Side-chain substitutions in a minibinder for a MazF family protein

The target is a MazF family transcriptional regulator from Streptomyces.

Target sequence: MKRGHVYELRFAGGPAHVLVISSDALNDQHKSATCVLIYPQQVREATLVDIPVGTPSAGTIVLGEFRTLSATRFTEDLGPVEERVMEAVEIGLRAVLDL

Starting binder sequence: SNLSSSERLAAMERDIEKLAKVVKAIDASQRQGFKELLAQSPDPKKRKEIEAEHAEQVRLLAAMAKSQLQIILKKYAN

Predicted starting complex, target first:
Amino acid sequence: MKRGHVYELRFAGGPAHVLVISSDALNDQHKSATCVLIYPQQVREATLVDIPVGTPSAGTIVLGEFRTLSATRFTEDLGPVEERVMEAVEIGLRAVLDL
Amino acid sequence: SNLSSSERLAAMERDIEKLAKVVKAIDASQRQGFKELLAQSPDPKKRKEIEAEHAEQVRLLAAMAKSQLQIILKKYAN
């Protein structure tokens, strides 16, 4: 799994798409990734922790809804989010995690 | 980095504290998500599957956290 990429998940409770936030090196080493959930509903206003995304999956990235999943759960790499989206995610993660 | 020994120790302690905060937040989020799944699943067989999935996610989180800790310790080993 690649940090900054959106993936489709194998069936689970919750949204079908996630953004990987863990490093590529650790993902490869452990055959797993930590990700945040993407909900298909778009928010009307971005907040520090609800970040709109258009590509590769239209919806809202909800920071603070984490999952650490085995590589076997990631069925399709849908591609990277825009750089400005990942910058907003990184700022929001620091806020959510009190960093 | 051109840090003194005391500055390197302080930076390492800050990185370890940040890692602890990250792990706690991820663990809490995962636990809440599984709690909600269990509340929606009355079938005992499905509940056992949900609990097994949660246990696997906890194990994976712990393994990645241990590796991140080793990276921090190596970064400041000198």

Every structure and binding outcome here comes from computation, and none from experiment.

Q: The starting design is the first reference for comparison. Its Lys21 forms a salt bridge with target Asp98 and hydrogen-bonds to that residue's backbone. What does Lys21Trp do?

A: Computed binding goes down sharply, and the model finds no reliable placement for the binder. Tryptophan is bulky and uncharged, so it probably cannot replace lysine's pairing with the acidic aspartate.

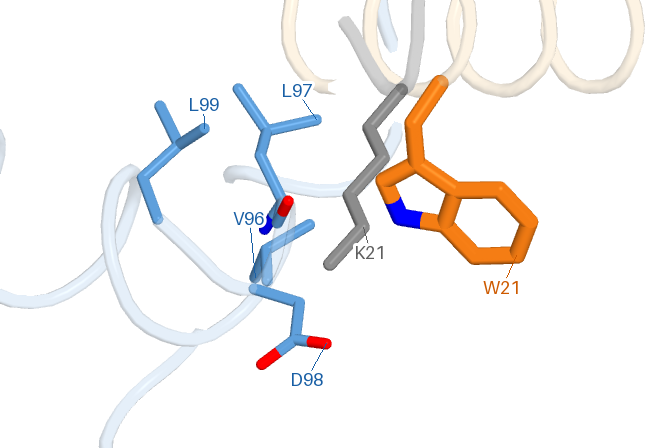
Lys21Trp, with the old side chain in gray, the new one in orange, and target Val96, Leu97, Asp98 and Leu99 in blue. Each close-up shows one of several predicted models, with close polar atoms joined by dashes; some don't hold up in repeat predictions, and the text doesn't count them.

Q: In the binder's second helix, Leu60 rests against target Ser32, Thr68, Leu69 and Ser70, while Ala63 grazes target His30. How does Leu60Thr + Ala63Leu fare?

A: The variant is far less likely to bind, by the model, and its position is uncertain. Threonine may be too short to cover the patch, or the new leucine may crowd target His30. This step cannot separate the two.

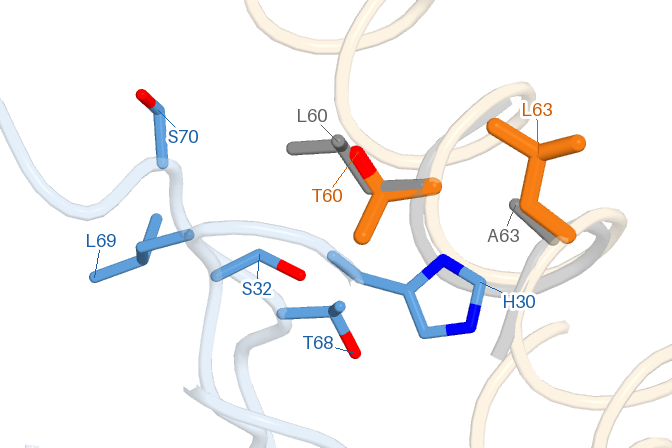
Leu60Thr + Ala63Leu, overlaid on the earlier design's pose, with target His30, Ser32, Thr68, Leu69 and Ser70.

Q: Binder Val58, also in the second helix, makes no consistent contact with the target. What follows from Val58Thr?

A: Computed binding goes up, and this variant becomes the reference. Threonine is similar in size and more polar, but it makes no consistent contact either, so the contacts do not explain the gain.

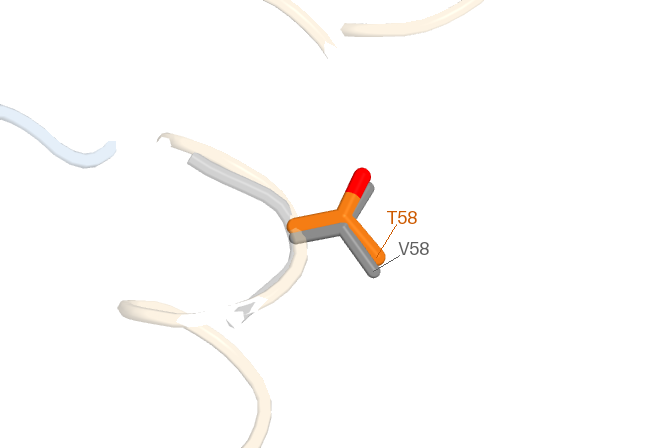
Val58Thr, with no target residue near enough to be drawn.

Q: Binder Lys18 lies against target Leu99, and binder Met64 against target Leu26 and His30. What happens with Lys18Arg + Met64Phe?

A: By the model, the design is much less likely to bind, and no dependable complex emerges. Arginine keeps the positive charge, while phenylalanine replaces a flexible chain with a rigid ring that may fit poorly against the target helix. Either substitution could be responsible.

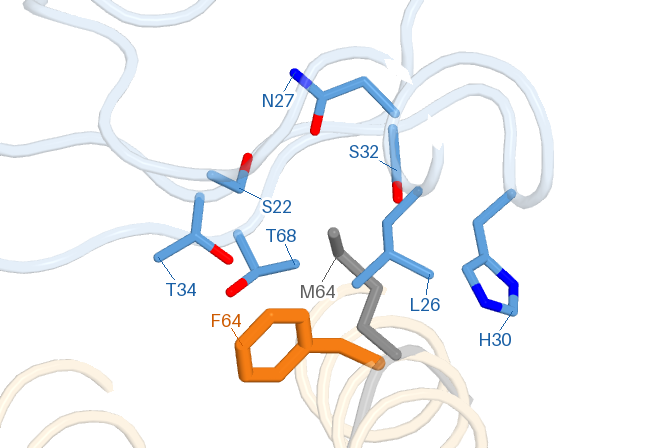
Met64Phe among target residues including Leu26, His30 and Ser32.

Q: Binder Gln57 sits against Thr68 and Leu69 on a target strand. What is the effect of Gln57Ile?

A: Computed binding goes down steeply, with no trustworthy structure to show new contacts. Isoleucine branches close to the backbone and has no amide, so it may lack the reach and polarity that suit this strand.

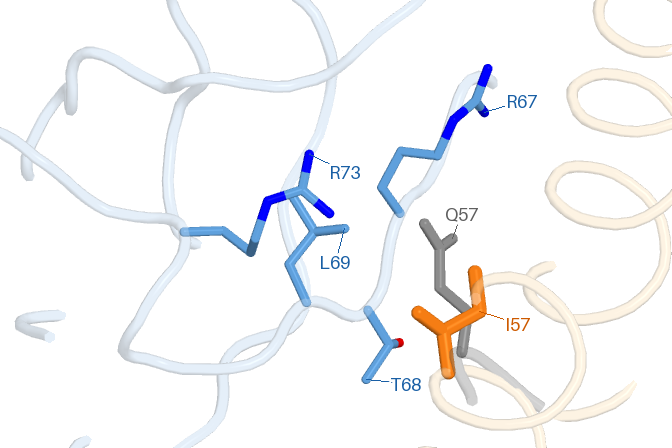
Gln57Ile beside target Arg67, Thr68, Leu69 and Arg73.

Q: Further along the second helix, binder Gln68 touches target Leu26. How does Gln68Arg compare?

A: Computed binding is essentially unchanged, so the reference keeps glutamine. Arginine touches the same leucine, and binder Met64 picks up a contact with target Ser32. The carbon stem of either side chain probably serves about equally well against leucine.

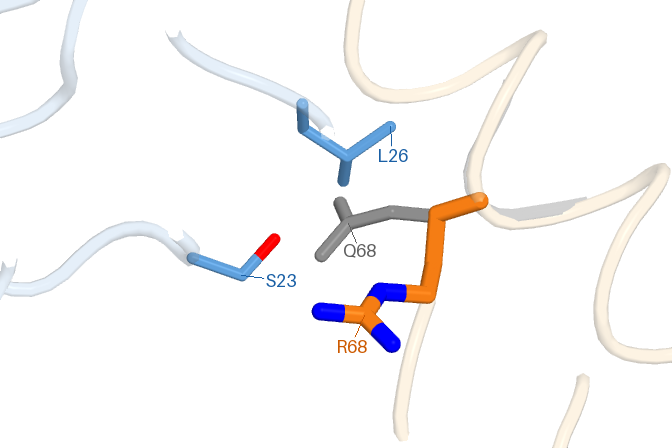
Gln68Arg near target Ser23 and Leu26.

Q: Binder Ser29 hydrogen-bonds to the backbones of target Gly64 and Phe66 and nestles against the latter, while binder Gln68 touches target Leu26. What does Ser29His + Gln68Arg do?

A: The pair makes the design far less likely to bind, by the model, which cannot place it with confidence. Since Gln68Arg alone changes little, Ser29His is the likelier cause. A ring probably cannot fit where serine's small hydroxyl approaches the target backbone.

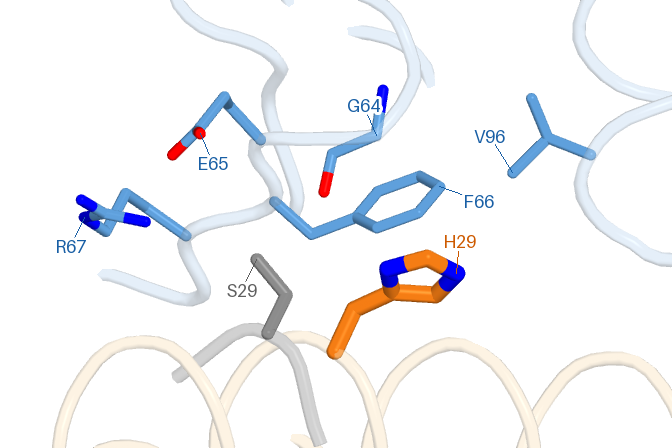
Ser29His with target Gly64, Glu65, Phe66 and Arg67.

Q: In the binder's first helix, Lys18 touches target Leu99, and Gln32 has no regular partner on the target. What comes of Lys18Asn + Gln32Lys?

A: The design is more likely to bind, by the model, and both substitutions join Val58Thr in the reference. Binder Asn18 still touches target Leu99, so that contact needs no positive charge, and binder Lys32 finds no regular partner. The contacts reveal neither the reason for the gain nor which substitution supplies it.

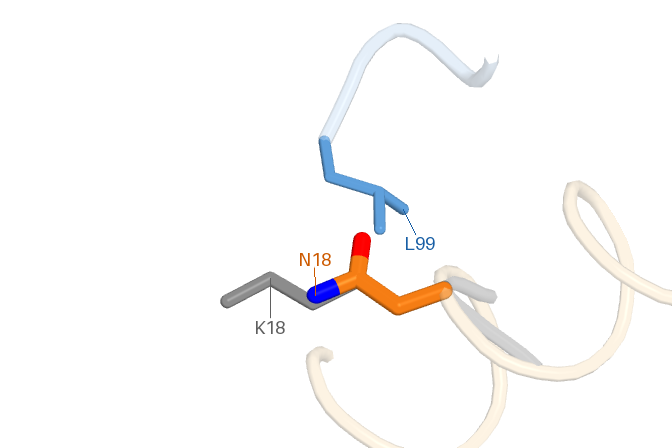
Lys18Asn next to target Leu99.

Q: Binder Lys21 pairs with target Asp98 and now also touches target Leu99, while binder Gln57 lies on target Thr68 and Leu69. How does Lys21Thr + Gln57Thr fare?

A: Computed binding goes down. Binder Thr21 only brushes target Leu97, and binder Thr57 retains target Thr68 alone. Binder Val22 also loses target Leu99, and binder Leu60 loses target Thr68. The missing salt bridge and the shorter reach at both positions are plausible causes.

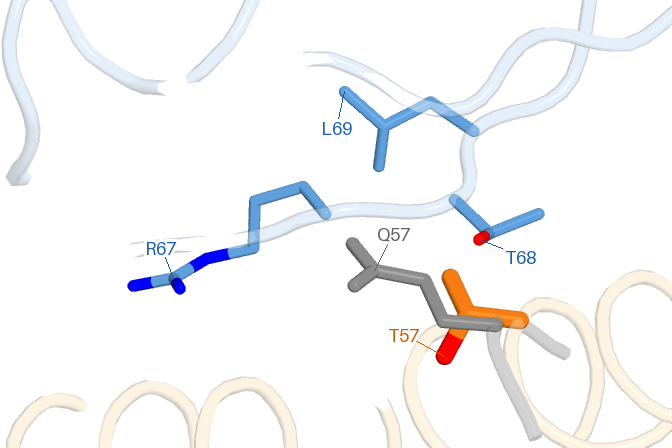
Gln57Thr beside target Arg67, Thr68 and Leu69.

Q: Binder Gln30 leans on target Arg67 and hydrogen-bonds to both the backbone and side chain of target Thr68. What happens with Gln30Trp?

A: Computed binding goes down a long way, and the binder has no well-defined position. Glutamine's amide can both donate and accept hydrogen bonds. Tryptophan's ring offers only a donor and is probably too large for this spot on the strand.

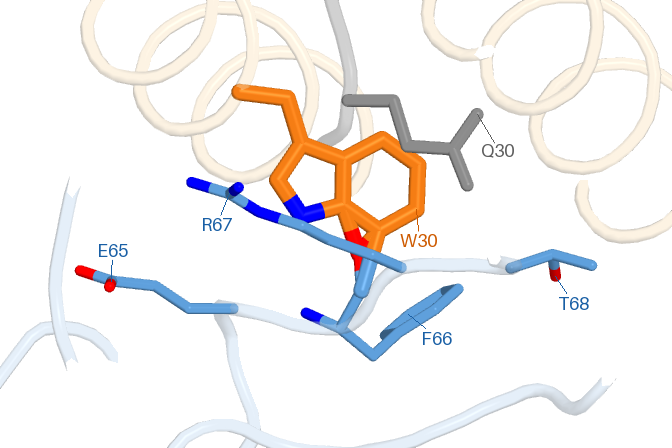
Gln30Trp with target Glu65, Phe66, Arg67 and Thr68.

Q: Binder Leu37 just reaches target Gly13, and binder Glu53 forms a salt bridge with target Arg73. What is the result of Leu37Ile + Glu53Phe?

A: By the model, this variant is much less likely to bind, and its docking is unresolved. Phenylalanine cannot form the salt bridge, which is a likely cost, although isoleucine's different branching may contribute.

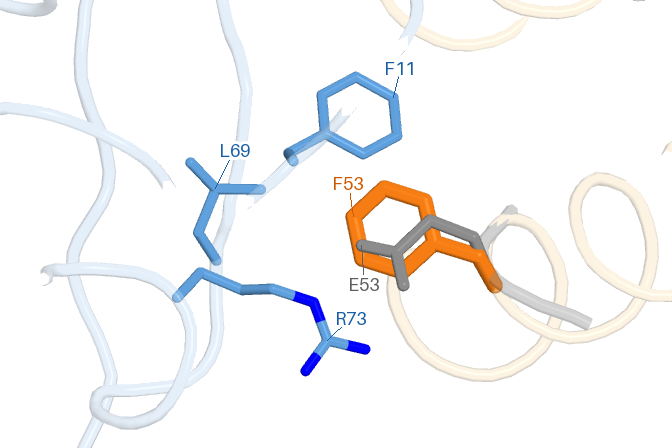
Glu53Phe, overlaid on the earlier design's pose, with target Phe11, Leu69 and Arg73.

Q: Binder Phe34 has no lasting contact with the target, while binder Leu60 covers target Ser32, Thr68, Leu69 and Ser70. What does Phe34Asp + Leu60His do?

A: Computed binding goes up greatly, and the reference takes on both substitutions. Binder Asp34 lightly touches target Arg67, and binder His60 keeps target Ser32, Leu69 and Ser70. Elsewhere, binder Val22 gains target Leu97, binder Leu37 meets target Ala12, and binder Lys46 hydrogen-bonds to that alanine's backbone. Histidine may suit the polar serines, and aspartate may benefit from the nearby positive charge, but neither can be credited alone.

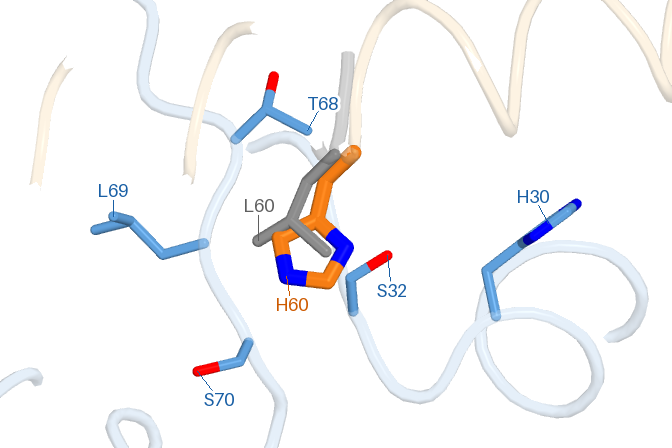
Leu60His with target His30, Ser32, Thr68, Leu69 and Ser70.

Q: In this reference, binder Glu49 touches target Ala12. Binder Glu53 lies against target Phe11, Ala12, Leu69 and Arg73, with a hydrogen bond to the alanine's backbone and a salt bridge to the arginine. How does Glu49Gln + Glu53Leu compare?

A: It is less likely to bind, by the model. Binder Gln49 has no consistent partner, and binder Leu53 keeps only target Phe11. Binder Leu37 and Lys46 lose their packing and hydrogen bond, respectively, at target Ala12. New contacts from binder Glu56 to target Ser70 and binder Met64 to target Ser32 apparently cannot offset the lost salt bridge and loop contacts.

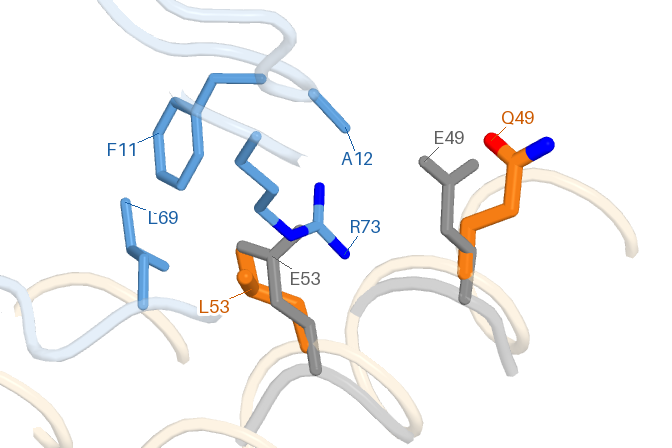
Glu49Gln + Glu53Leu near target Phe11, Ala12, Leu69 and Arg73.

Q: Binder Leu37 rests on target Ala12 and Gly13. Binder Glu56 hydrogen-bonds to the backbone and side chain of target Ser70 and lies against target Arg73 in a salt bridge. What follows from Leu37Ile + Glu56Phe?

A: Computed binding goes down heavily, and no credible arrangement is predicted. A phenyl ring can make none of glutamate's polar bonds, which may explain the loss. Leu37Ile is again paired with another substitution, so its share is unknown.

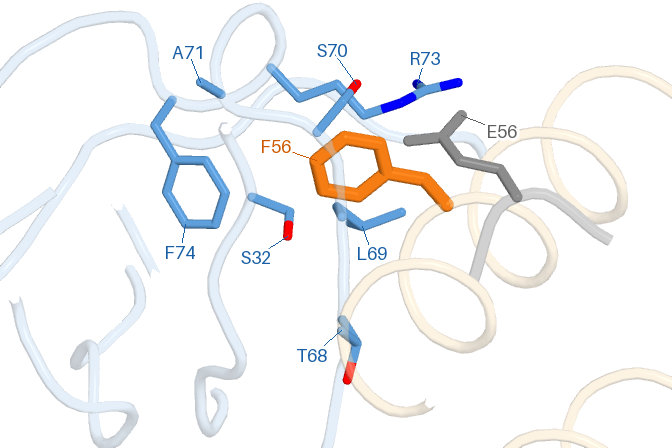
Glu56Phe, overlaid on the earlier design's pose, with target residues including Ser70 and Arg73.

Q: Binder Ala25 skims target Leu97. Binder Gln57 touches target Thr68 and Leu69 and now hydrogen-bonds to the threonine's backbone. What happens with Ala25Leu + Gln57Met?

A: The design becomes far less likely to bind, by the model. Binder Leu25 settles against target Leu97, and binder Met57 against target Arg67 and Leu69, without the hydrogen bond. Binder Lys21 and Val22 lose target Leu99, and binder Leu37 loses target Ala12. The missing amide may be the cost, or the larger leucine may shift the first helix.

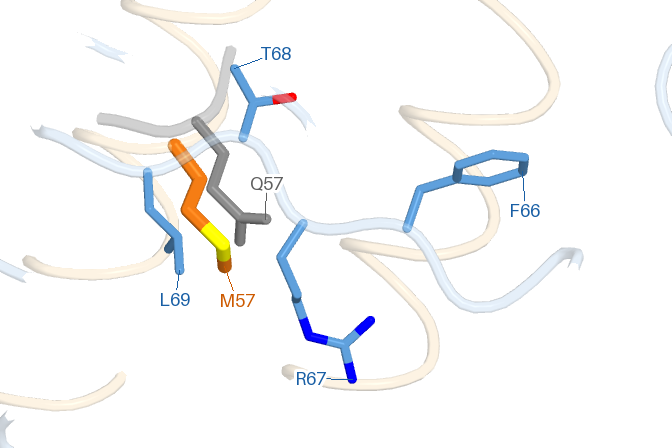
Gln57Met with target Phe66, Arg67, Thr68 and Leu69.

Q: What about Gln57Leu + Gln68Met, which replaces the same binder glutamine at target Thr68 and Leu69, along with one that now scarcely reaches target Leu26?

A: Computed binding goes down by a wide margin. Binder Leu57 touches target Phe11 and Leu69, binder Met68 meets target Leu26, and binder Ser29 gains a hydrogen bond to target Arg67. However, target Thr68 loses its backbone bond to binder position 57 and its side-chain bond to binder Gln30. Binder Lys21 also parts from target Leu99, and binder Leu37 from target Gly13. Together with the earlier variants, this suggests that position 57 needs glutamine's combination of length and polarity.

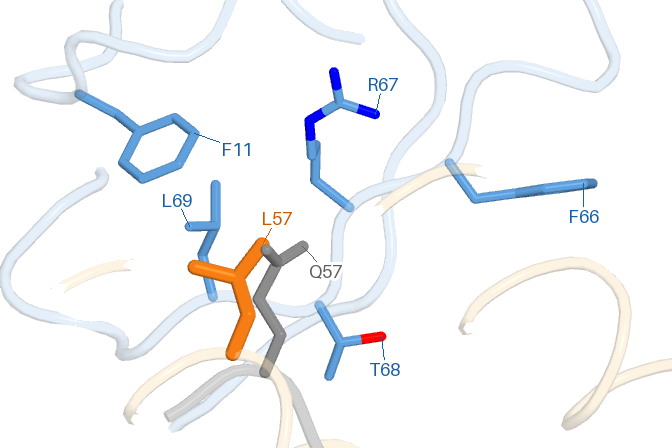
Gln57Leu with target Phe11, Arg67, Thr68 and Leu69.

Q: Binder Ser29 bonds to the backbones of target Gly64 and Phe66, and binder Met64 lies against target Leu26 and His30. What is the effect of Ser29Arg + Met64Trp?

A: By the model, the variant is much less likely to bind, and no clear complex forms. Both replacements are larger, so crowding is plausible at either site. That would fit the earlier steps containing Ser29His and Met64Phe, though each also carries a second substitution.

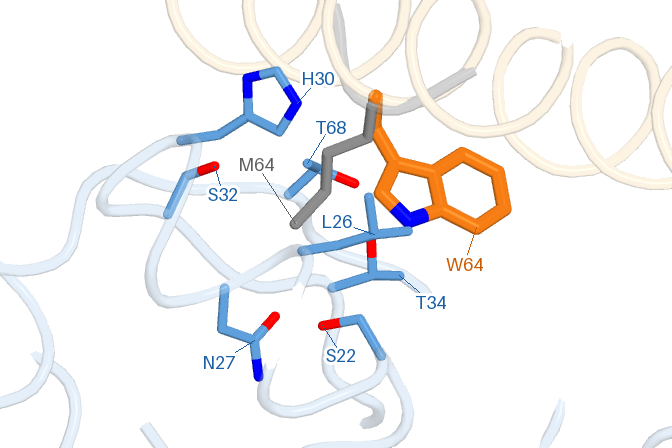
Met64Trp, overlaid on the earlier design's pose, with target residues including Leu26, His30 and Ser32.

Q: Binder Glu53 touches target Phe11 and Leu69, bonds to the backbone of target Ala12 and pairs with target Arg73. What does Glu53Tyr do on its own?

A: Computed binding goes down sharply, leaving the binder's placement in doubt. Here the loss belongs to position 53 alone. Tyrosine, like phenylalanine and leucine before it, lacks the negative charge that probably holds this part of the helix to the target arginine.

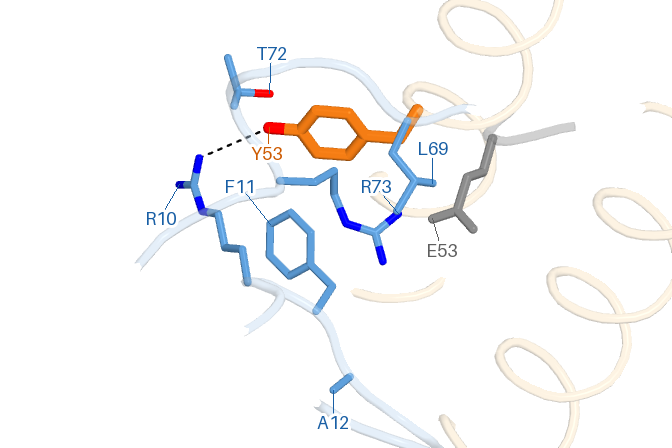
Glu53Tyr among target residues including Phe11, Ala12, Leu69 and Arg73.

Q: Binder Lys21 holds target Asp98 through a salt bridge and a backbone hydrogen bond, and touches target Leu99. How does Lys21Ile fare?

A: The design is far less likely to bind, by the model. Isoleucine lies against target Leu97 and Leu99 but makes neither bond to target Asp98. Binder Val22 loses both of those leucines, and binder Leu37 loses target Ala12. As with tryptophan and threonine, an uncharged side chain seems unable to stand in for lysine.

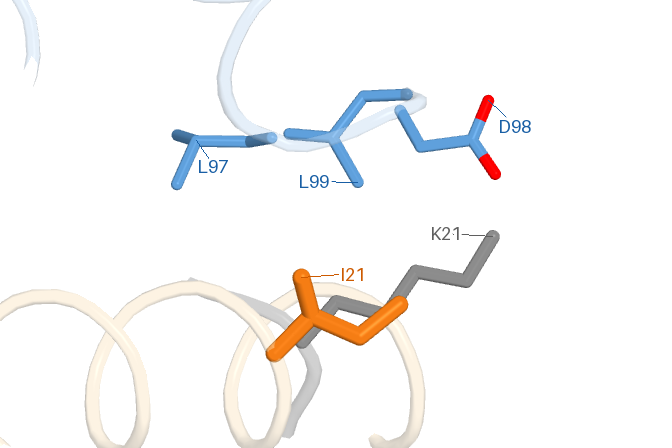
Lys21Ile beside target Leu97, Asp98 and Leu99.

The best design of the series carries Lys18Asn + Gln32Lys + Phe34Asp + Val58Thr + Leu60His. By the model, it is far more likely to bind than the starting design, and its interface is predicted with confidence.

Final binder sequence: SNLSSSERLAAMERDIENLAKVVKAIDASQRKGDKELLAQSPDPKKRKEIEAEHAEQTRHLAAMAKSQLQIILKKYAN

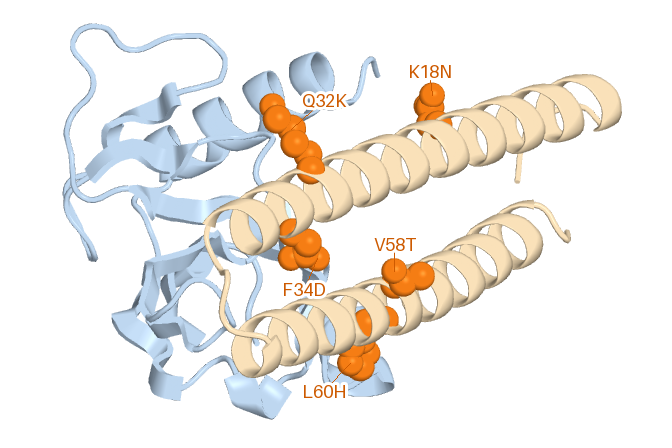
The whole final complex, with the target in pale blue, the binder in pale orange, and side chains that differ from the start as orange spheres.

On the binder's first helix, the predictions favor a positively charged Lys21 for target Asp98, a small Ser29 for the backbones of target Gly64 and Phe66, and the amide of Gln30 for target Thr68. Binder Val22 adds nonpolar contact with target Leu97 and Leu99, and binder Ile26 with target Thr34 and Phe66, though neither position is varied here.

On the second helix, they favor acidic Glu53 and probably Glu56 around target Arg73, Gln57 along the target strand at Thr68 and Leu69, and probably a flexible Met64 against target Leu26 and His30. Binder Ser67, also never varied, hydrogen-bonds to target Gln29 and His30. Binder His60, beside target Ser32 and Ser70, is favored jointly with binder Asp34. Binder Thr58 and the pairing of Asn18 with Lys32 also help, for reasons the contacts do not show.

The predictions argue against trading the binder's salt bridges and hydrogen bonds for hydrophobic contact, particularly at positions 21, 30, 53 and 57, and less firmly against adding bulk at 29 and 64. They favor side chains whose length and polarity match the target's charged groups and exposed backbone.